# Shaping an antibody Fv against a bacterial GIY-YIG protein

The target is a bacterial GIY-YIG domain-containing protein: MENWFVYIIRCYDNSLYTGSTNNVIRRWNQHKRGEGAKYLKANMPKEMVYVEHCDSRSFACKREYEIKQFSKKKKEALIRFNNA

The starting Fv is: VH: QVQLVESGGGVVRPGRSLRLSCAASGFTLSSYAMNWVRQAPGKGLEWVAYIYYKTGNSYYRDSVKGRFTISRDDSKNTLYLQMNSLRTEDTAVYYCARVPDYDEDDDNESDAMAVWGLGTTVTVSS VL: DIVMTQSPLSLSVTPGEPASISCRSSQSIRLLNGATLLDWYLQKPGHSPQLLIYLLSNRYSGVPDRFSGSGSGTEYTLKISRVEAEDVGVYYCMQDLRFPFTFGQGTKLEIK

Structure prediction before any mutation:
């Protein structure tokens, strides 16, 4: 079983960024350091607000794509449900 | 063999400038994130600045933003802290510090400060 | 900014006895996968700081196994199972989740 994750990061401007990774710590630090996604270079990451485990890279990529299509309201609902 | 040595400290009046140097040996500076950390006399540690090697992105504590600039010269394997408009509250020993070595297979990457210099003293007084 | 608060600020210990130092964060420094971005440092008298523990509980290379880190919620603990004379100094916690990185105010450990 491979450990892949889909995550959502809240930026300081309250926007949301969706990504996937097999190493949550490394990926968070890459984003913090400005190495990661272009969006997060311009919009400083504040907090990882959602993490979902996936059994494979393929499932993570599909799930990432699916969540990226959500409106911000739907992403916020996903975050609240997971935290409730 | 891995070593960091700071220099450039001294006694200056408020409003003046100093440039601190941190000479690295035993490793290539441009392959690691670097920090400056300071310690006022009799006080605790205070993080000052960070530079990320891949991007050159820099981050600062609020009290030094706009006054201090972290930079590096890869040809000299040296990290710098340019300190302008110095204030008495900037009086401290200044350390440079490097993140750990990370193996490709290591899942435990962090921005912990594994290698520290010897420190250089900056005194700002009238 | 994330405030790190240490207790006690000073600790006097008989050699061979355990010691425990607490650190509390003003907000979570935990990634949702469970990782906690908390580090511990020791500054011996007259020396530069040295890394002891990173990511809550991982001992840095060369650190004796009598040092251990743990925590839950926003409370973290450094334990020394049997204090030795060489353990004298000031202990600092630090978070490296977000800039600015912030240290606790320090805990001075002395031998009785």
């Amino acid at each position: 079983m491979e450990n892949w994750f889909v995550y959502i990061i809240r930026c300081y401007d309250n926007s949301l960024y969706t990504g996937s990774t097999n190493n949550v710590i490394r990926r968070w630090n890459q984003h913090k350091r400005g190495e990661g996604a272009k969006y997060l270079k311009a919009n400083m990451p504040k907090e990882m607000v959602y993490v979902e485990h996936c059994d494979s890279r393929s499932f993570a990529c599909k799930r990432e794509y699916e969540i990226k299509q959500f409106s911000k309201k739907k992403k916020e609902a996903l975050i609240r449900f997971n935290n409730a | 063999q891995v070593q960091l040595v700071e220099s450039g400290g001294g006694v200056v009046r408020p409003g003046r400038s100093l440039r601190l140097s941190c000479a690295a040996s035993g490793f290539t500076l441009s392959s690691y994130a670097m920090n400056w950390v300071r310690q006022a006399p009799g006080k605790g540690l205070e993080w000052v600045a960070y530079i990320y090697y891949k991007t050159g992105n820099s981050y600062y504590r609020d009290s030094v933003k706009g006054r201090f600039t972290i930079s590096r010269d890869d040809s000299k394997n040296t990290l710098y802290l340019q300190m302008n408009s110095l204030r008495t509250e900037d009086t401290a020993v200044y350390y440079c510090a490097r993140v750990p070595d990370y193996d490709e297979d290591d899942d435990n990457e962090s921005d912990a400060m594994a290698v520290w210099g010897l420190g250089t003293t900056v005194t700002v007084s009238s | 900014d994330i405030v790190m608060t240490q207790s006690p600020l000073s600790l006097s210990v008989t050699p061979g006895e355990p010691a425990s130092i607490s650190c509390r964060s003003s907000q979570s420094i935990r990634l949702l996968n469970g990782a906690t971005l908390l580090d511990w440092y020791l500054q011996k008298p007259g020396h530069s700081p040295q890394l002891l523990i990173y990511l809550l509980s991982n001992r840095y290379s060369g650190v004796p196994d009598r040092f251990s880190g743990s925590g839950s919620g926003t409370e973290y603990t450094l334990k020394i199972s049997r204090v030795e004379a060489e353990d004298v100094g000031v202990y600092y916690c630090m978070q490296d989740l977000r800039f600015p990185f912030t240290f606790g105010q320090g805990t001075k450990l002395e031998i009785k």

Numbering runs sequentially along each chain. Binder residues carry VH or VL, and all others belong to the target.

The site has a charged region, where R26, K32, R33 and E35 meet acidic, aromatic and basic side chains from VH. Beside it, VL covers a hydrophobic patch formed by helix residues V24, I25 and W28 and strand residues V49 to V51. Every structure here is predicted, and every binding outcome is computed from those structures rather than measured.

## Step 1: VL L32→F + VL L97→F

Problem: Is this pair beneficial, detrimental or neutral?

Solution: Detrimental, by prediction. VL L32 in CDR-L1 lies against V49, Y50 and V51, while VL L97 in CDR-L3 meets W28. The variant has no reliable pose, so crowding by the larger rings is only a guess. The start remains our working design.

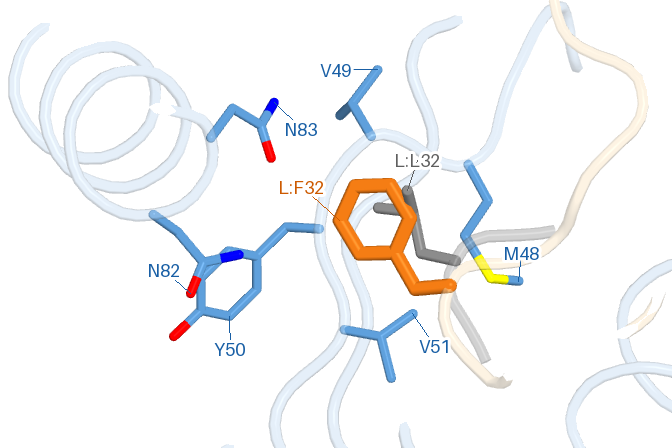
VL L32→F is shown near M48 to V51, with the old side chain gray, the new one orange and target residues blue. Throughout, dashed lines are the polar contacts of just the one model drawn; only those that persist from model to model count as bonds in the text.

## Step 2: VL N33→L

Problem: Is this substitution likely to hurt the interaction?

Solution: Yes, it is predicted to hurt, and we drop it. VL N33 in CDR-L1 rests against V24. Leucine might seem a natural partner for valine, but the variant cannot be placed confidently, leaving the loss unexplained.

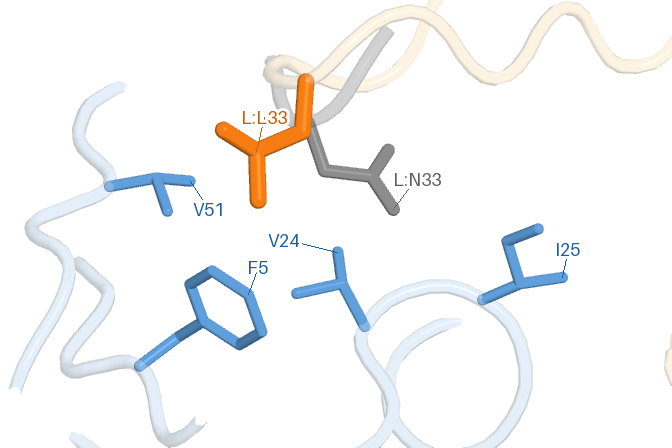
VL N33→L is shown with F5, V24, I25 and V51.

## Step 3: VH S110→T + VL D96→N

Problem: Could these give the binder a tighter hold?

Solution: Yes, a tighter predicted hold, and both enter the working design. VH S110 in CDR-H3 only grazes N29 and R33, and threonine makes no lasting contact. In CDR-L3, VL N96 keeps the backbone hydrogen bond that aspartate makes to K32. Some contacts with V24, I25 and N29 disappear elsewhere, so the contacts do not explain the gain.

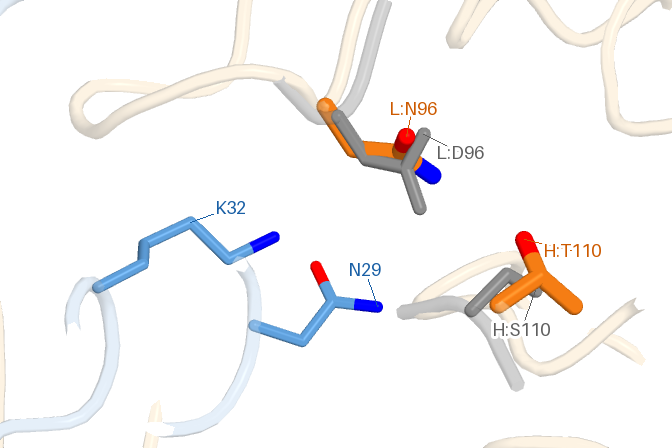
VH S110→T and VL D96→N appear with N29 and K32.

## Step 4: VH Y59→D + VL L37→K

Problem: Is this variant a gain or a loss for binding?

Solution: A large predicted loss, so neither is kept. VH Y59 in CDR-H2 lies against R33 and hydrogen-bonds to its backbone, while VL L37 in CDR-L1 brushes W28 and N29. No dependable pose emerges. Losing the ring or placing charge near W28 could each be costly.

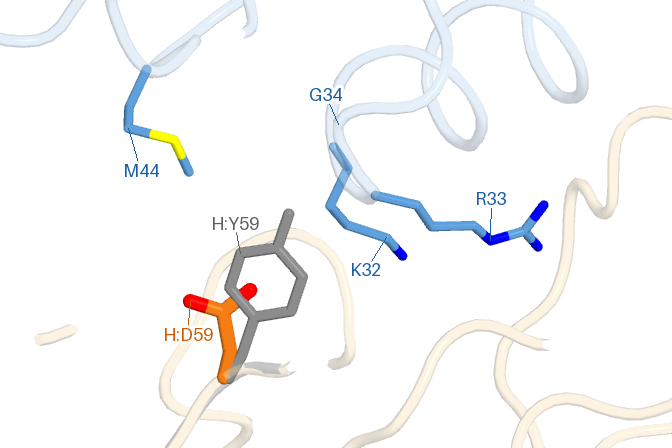
VH Y59→D is overlaid on the earlier pose beside K32, R33, G34 and M44.

## Step 5: VH Y52→F + VH D111→N

Problem: Would the complex be more or less stable?

Solution: Far less stable, as modelled, and we discard the pair. Phenylalanine lacks the hydroxyl with which VH Y52 in CDR-H2 can hydrogen-bond to E35. Asparagine lacks the charge with which VH D111 in CDR-H3 bridges to K32 and R33. Either loss may matter, but there is no trustworthy pose to inspect.

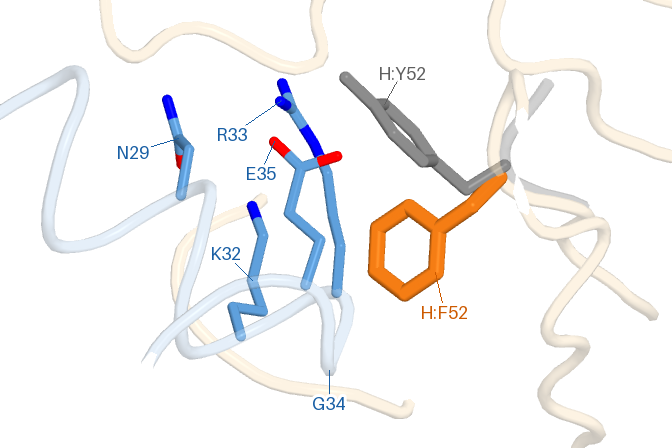
VH Y52→F is overlaid on the earlier pose near R33 and E35.

## Step 6: VH Y102→H + VL L32→F

Problem: Which label fits: beneficial, detrimental or neutral?

Solution: Neutral in the prediction, so the working design stands. VH Y102 in CDR-H3 hardly reaches R33, and histidine finds no steady partner. VL F32 keeps V51 but trades V49 and Y50 for V24, while VL N33 loses V24 and VH D107 loses N23. This casts suspicion on VL L97→F in step 1, although the backgrounds differ.

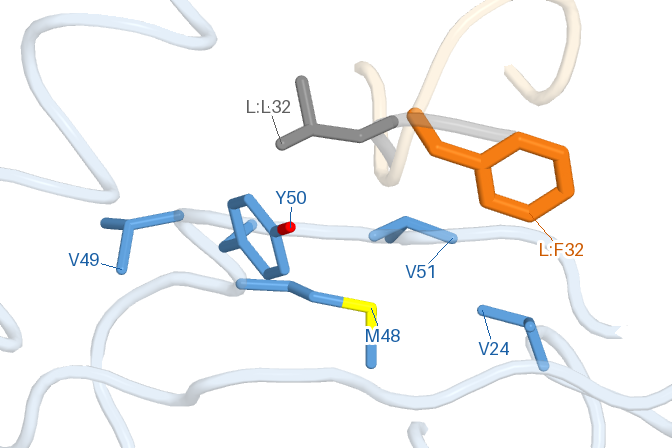
VL L32→F appears with V24 and M48 to V51.

## Step 7: VL N96→D

Problem: Would you expect this reversal to hurt the interaction?

Solution: Yes, predicted binding weakens, so asparagine stays. Both residues hydrogen-bond to K32 through their backbone, and the contacts offer no explanation. Still, this step isolates one substitution from step 3: with VH T110 present, the neutral amide is favored despite the nearby lysine.

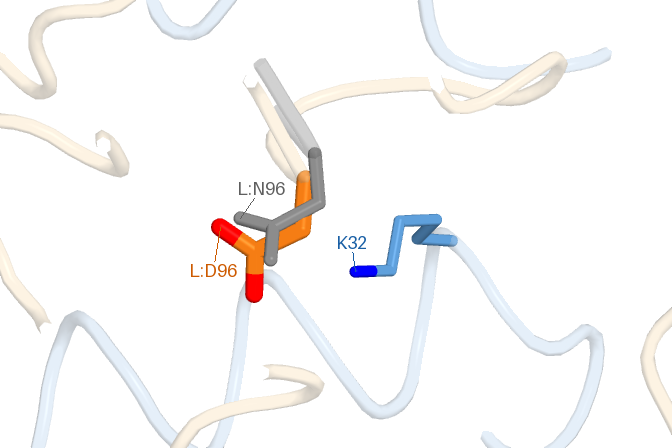
VL N96→D is shown beside K32.

## Step 8: VH D105→Y + VL N33→M

Problem: Could this pair tighten the hold?

Solution: No, the computed hold is looser, and neither is kept. In CDR-H3, VH D105 has no steady contact, and tyrosine merely skims R26. VL M33 reaches beyond V24 to F5 and V51, and VL L55 regains I25, but VH D107 loses its hydrogen bond to N23. Extra packing does not guarantee improvement.

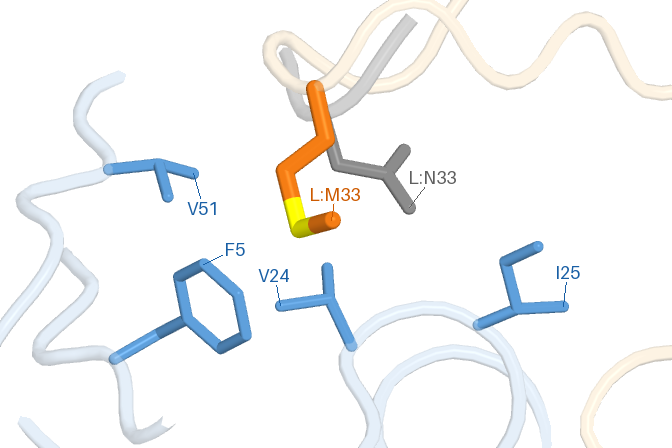
VL N33→M appears among F5, V24, I25 and V51.

## Step 9: VH E109→D + VL L37→F

Problem: In your view, is this a gain or a loss?

Solution: A large predicted gain, and both join the working design. VH E109 in CDR-H3 forms salt bridges with R26 and R33. The shorter aspartate keeps the R33 bridge, still touches R26, and hydrogen-bonds to N29 through backbone and side chain. VL F37 settles against W28, which leucine scarcely reaches. Elsewhere, VH T55 gains E35 and VL L31 regains V24. Closer polar fit and aromatic packing are both plausible causes, and we cannot separate them.

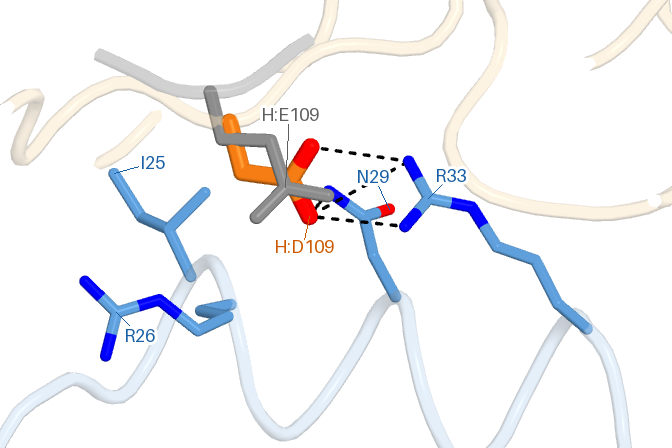
VH E109→D is shown with I25, R26, N29 and R33.

## Step 10: VH D111→Q + VL F37→L

Problem: With these in place, is the complex more or less stable?

Solution: Much less stable, by prediction, so we keep neither. Glutamine removes the charge facing K32 and R33, and leucine removes the ring against W28. The pose is uncertain, and either change could be responsible.

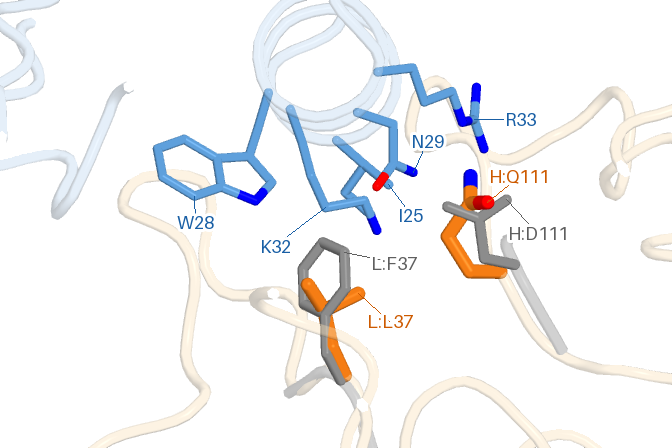
VH D111→Q and VL F37→L are overlaid on the earlier pose near W28, K32 and R33.

## Step 11: VH Y52→H + VH D111→M

Problem: Would you call these beneficial, detrimental or neutral?

Solution: Strongly detrimental, as computed, and both are dropped. VH H52 still touches R33 and E35 but loses the E35 hydrogen bond. VH M111 leans on K32 without aspartate's salt bridges. VH Y50 also loses its hydrogen bond to R33, and VH K54 its bridge to E35. New contacts, including VH Y53 with E35, apparently cannot compensate.

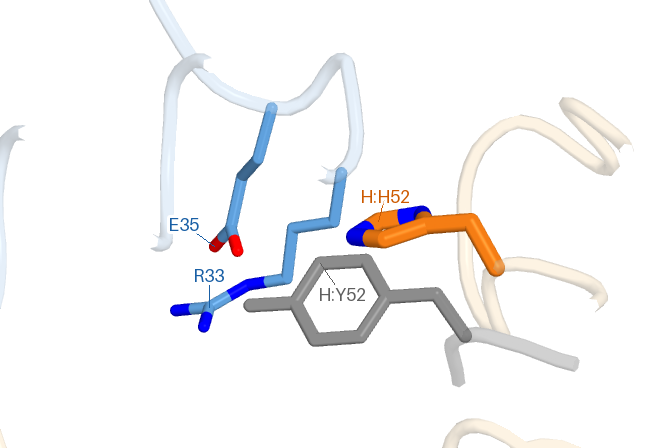
VH Y52→H appears beside R33 and E35.

## Step 12: VH Y59→R

Problem: Is arginine here likely to hurt?

Solution: No, the predicted interaction stays about the same, and tyrosine remains. The hydrogen bond moves from the backbone of R33 to that of K32. E35 gains hydrogen bonds from VH T55 and VH N57 while losing its bond to VH Y52 and its bridge to VH K54. These exchanges may roughly cancel.

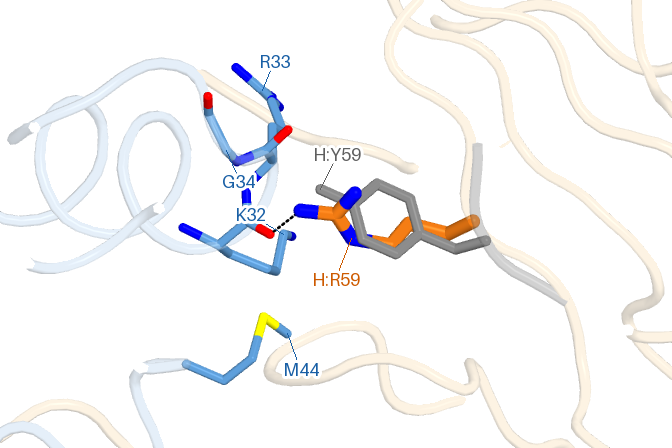
VH Y59→R is shown with K32, R33, G34 and M44.

## Step 13: VH K54→P + VL F37→D

Problem: Might these give a tighter hold?

Solution: No, a far looser one is predicted, and the working design stands. Proline removes the CDR-H2 salt bridge to E35 and may distort the loop, while aspartate puts a charge where a ring meets W28. Without a credible pose, both explanations remain inferences.

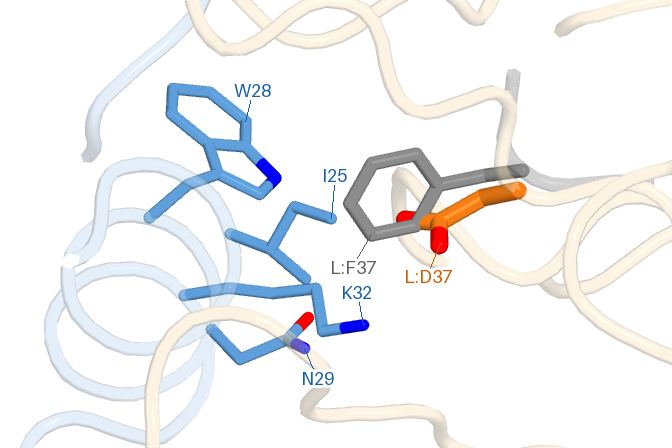
VL F37→D is overlaid on the earlier pose near I25, W28, N29 and K32.

## Step 14: VH T55→N + VH T110→D

Problem: Does binding gain or lose?

Solution: It loses heavily in the prediction, so both threonines stay. In CDR-H2, VH N55 swaps packing against E35 for hydrogen bonds to the backbone of R33 and G34. VH D110, like threonine, only brushes N29 and R33. VL F37 gains I25, but VH D109 loses its packing and side-chain hydrogen bond with N29. Perhaps another acid between VH D109 and VH D111 unsettles the loop.

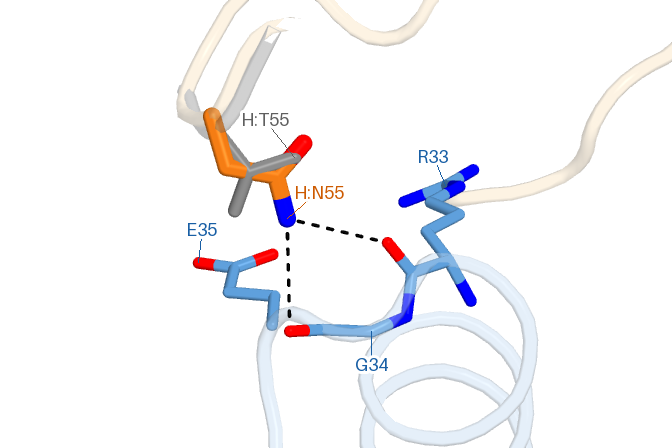
VH T55→N appears with R33, G34 and E35.

## Step 15: VL L31→F + VL F37→R

Problem: Would this pair make the complex more or less stable?

Solution: Far less stable, as modelled, and we set it aside. VL L31 in CDR-L1 nestles among V24, I25 and W28, and VL F37 also meets W28. Added bulk or charge could disrupt this hydrophobic cluster, though no reliable pose shows how.

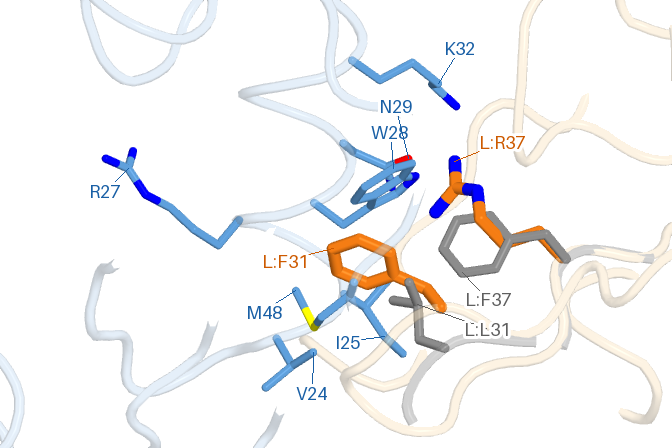
VL L31→F and VL F37→R are overlaid on the earlier pose around V24, I25 and W28.

## Step 16: VL L32→P

Problem: Is proline here beneficial, detrimental or neutral?

Solution: Beneficial, by prediction, and it enters the working design. VL P32 retains leucine's contacts with V49, Y50 and V51 and adds M48, although VL R98 loses a hydrogen bond to Y12. The compact ring may fit the strand more closely or steady CDR-L1.

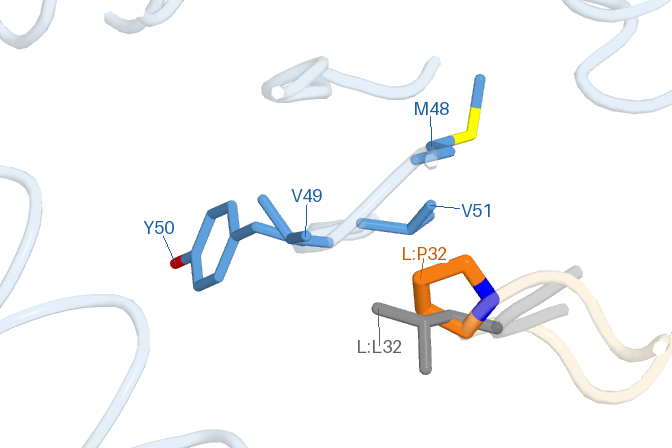
VL L32→P is shown against M48 to V51.

## Step 17: VH Y52→W + VL P32→V

Problem: Are these likely to hurt the interaction?

Solution: Yes, they are predicted to, and neither is kept. VH W52 preserves tyrosine's contacts with R33 and E35, including the hydrogen bond. VL V32 keeps V49 but loses M48, Y50 and V51. Reduced strand coverage is the likelier cause, though it is not isolated.

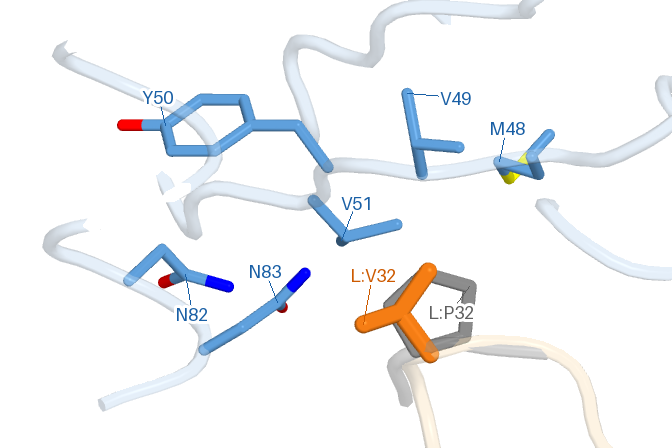
VL P32→V appears with M48 to V51, N82 and N83.

## Step 18: VH D107→E

Problem: Could the longer acid tighten the hold?

Solution: No, the predicted hold stays similar, and aspartate remains. VH D107 in CDR-H3 lightly touches N23 and I25. Glutamate hydrogen-bonds to N23 through its own backbone, suggesting that the extra length contributes little.

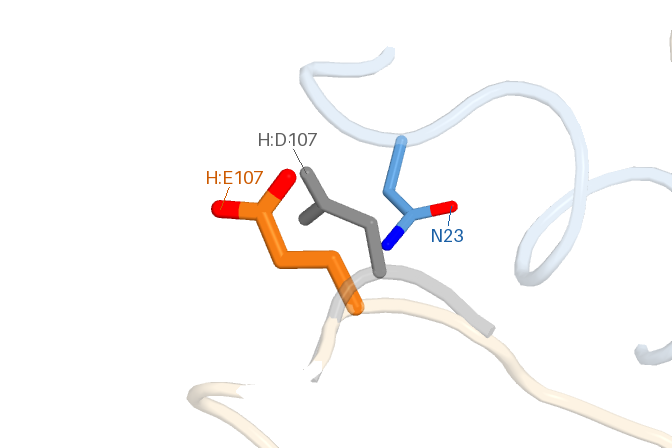
VH D107→E is shown beside N23.

## What this target asks of a binder

The best design comes from step 16 and carries VH E109→D + VH S110→T + VL L32→P + VL L37→F + VL D96→N. Its interface is modelled confidently, and its predicted binding is far better than the start's.

Its sequence is: VH: QVQLVESGGGVVRPGRSLRLSCAASGFTLSSYAMNWVRQAPGKGLEWVAYIYYKTGNSYYRDSVKGRFTISRDDSKNTLYLQMNSLRTEDTAVYYCARVPDYDEDDDNDTDAMAVWGLGTTVTVSS VL: DIVMTQSPLSLSVTPGEPASISCRSSQSIRLPNGATFLDWYLQKPGHSPQLLIYLLSNRYSGVPDRFSGSGSGTEYTLKISRVEAEDVGVYYCMQNLRFPFTFGQGTKLEIK

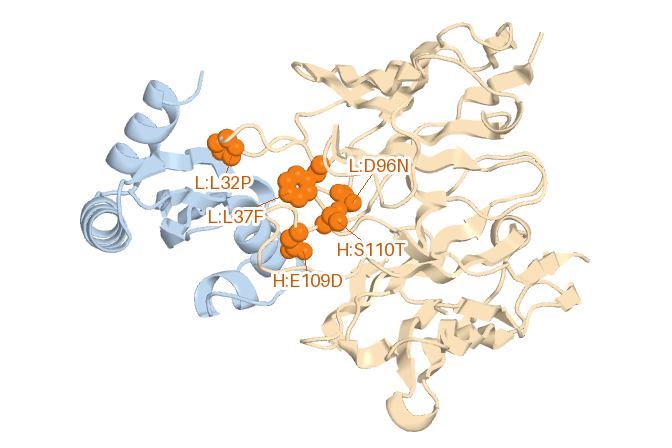
The final complex shows the target pale blue, the binder pale orange and side chains that differ from the start as orange spheres.

At the charged region, the predictions favor short acids: VH D109 facing N29 and R33, and VH D111 bridging K32 and R33. Around E35, they favor retaining a hydrogen-bonding aromatic at VH 52 and lysine at VH 54. CDR-L3 supports W28 and K32, with asparagine preferred over aspartate at VL 96.

At the hydrophobic patch, they favor VL L31 on the helix, aromatic VL F37 against W28 and compact VL P32 along the strand. Among the retained substitutions, only those at VL 32 and VL 96 show a benefit in isolation.

The predictions discourage neutralizing VH D111 or placing either charge at VL 37. Every such variant fares far worse, though each includes another substitution. They also give no support to larger hydrophobic residues at VL 33, even when these touch more of the target.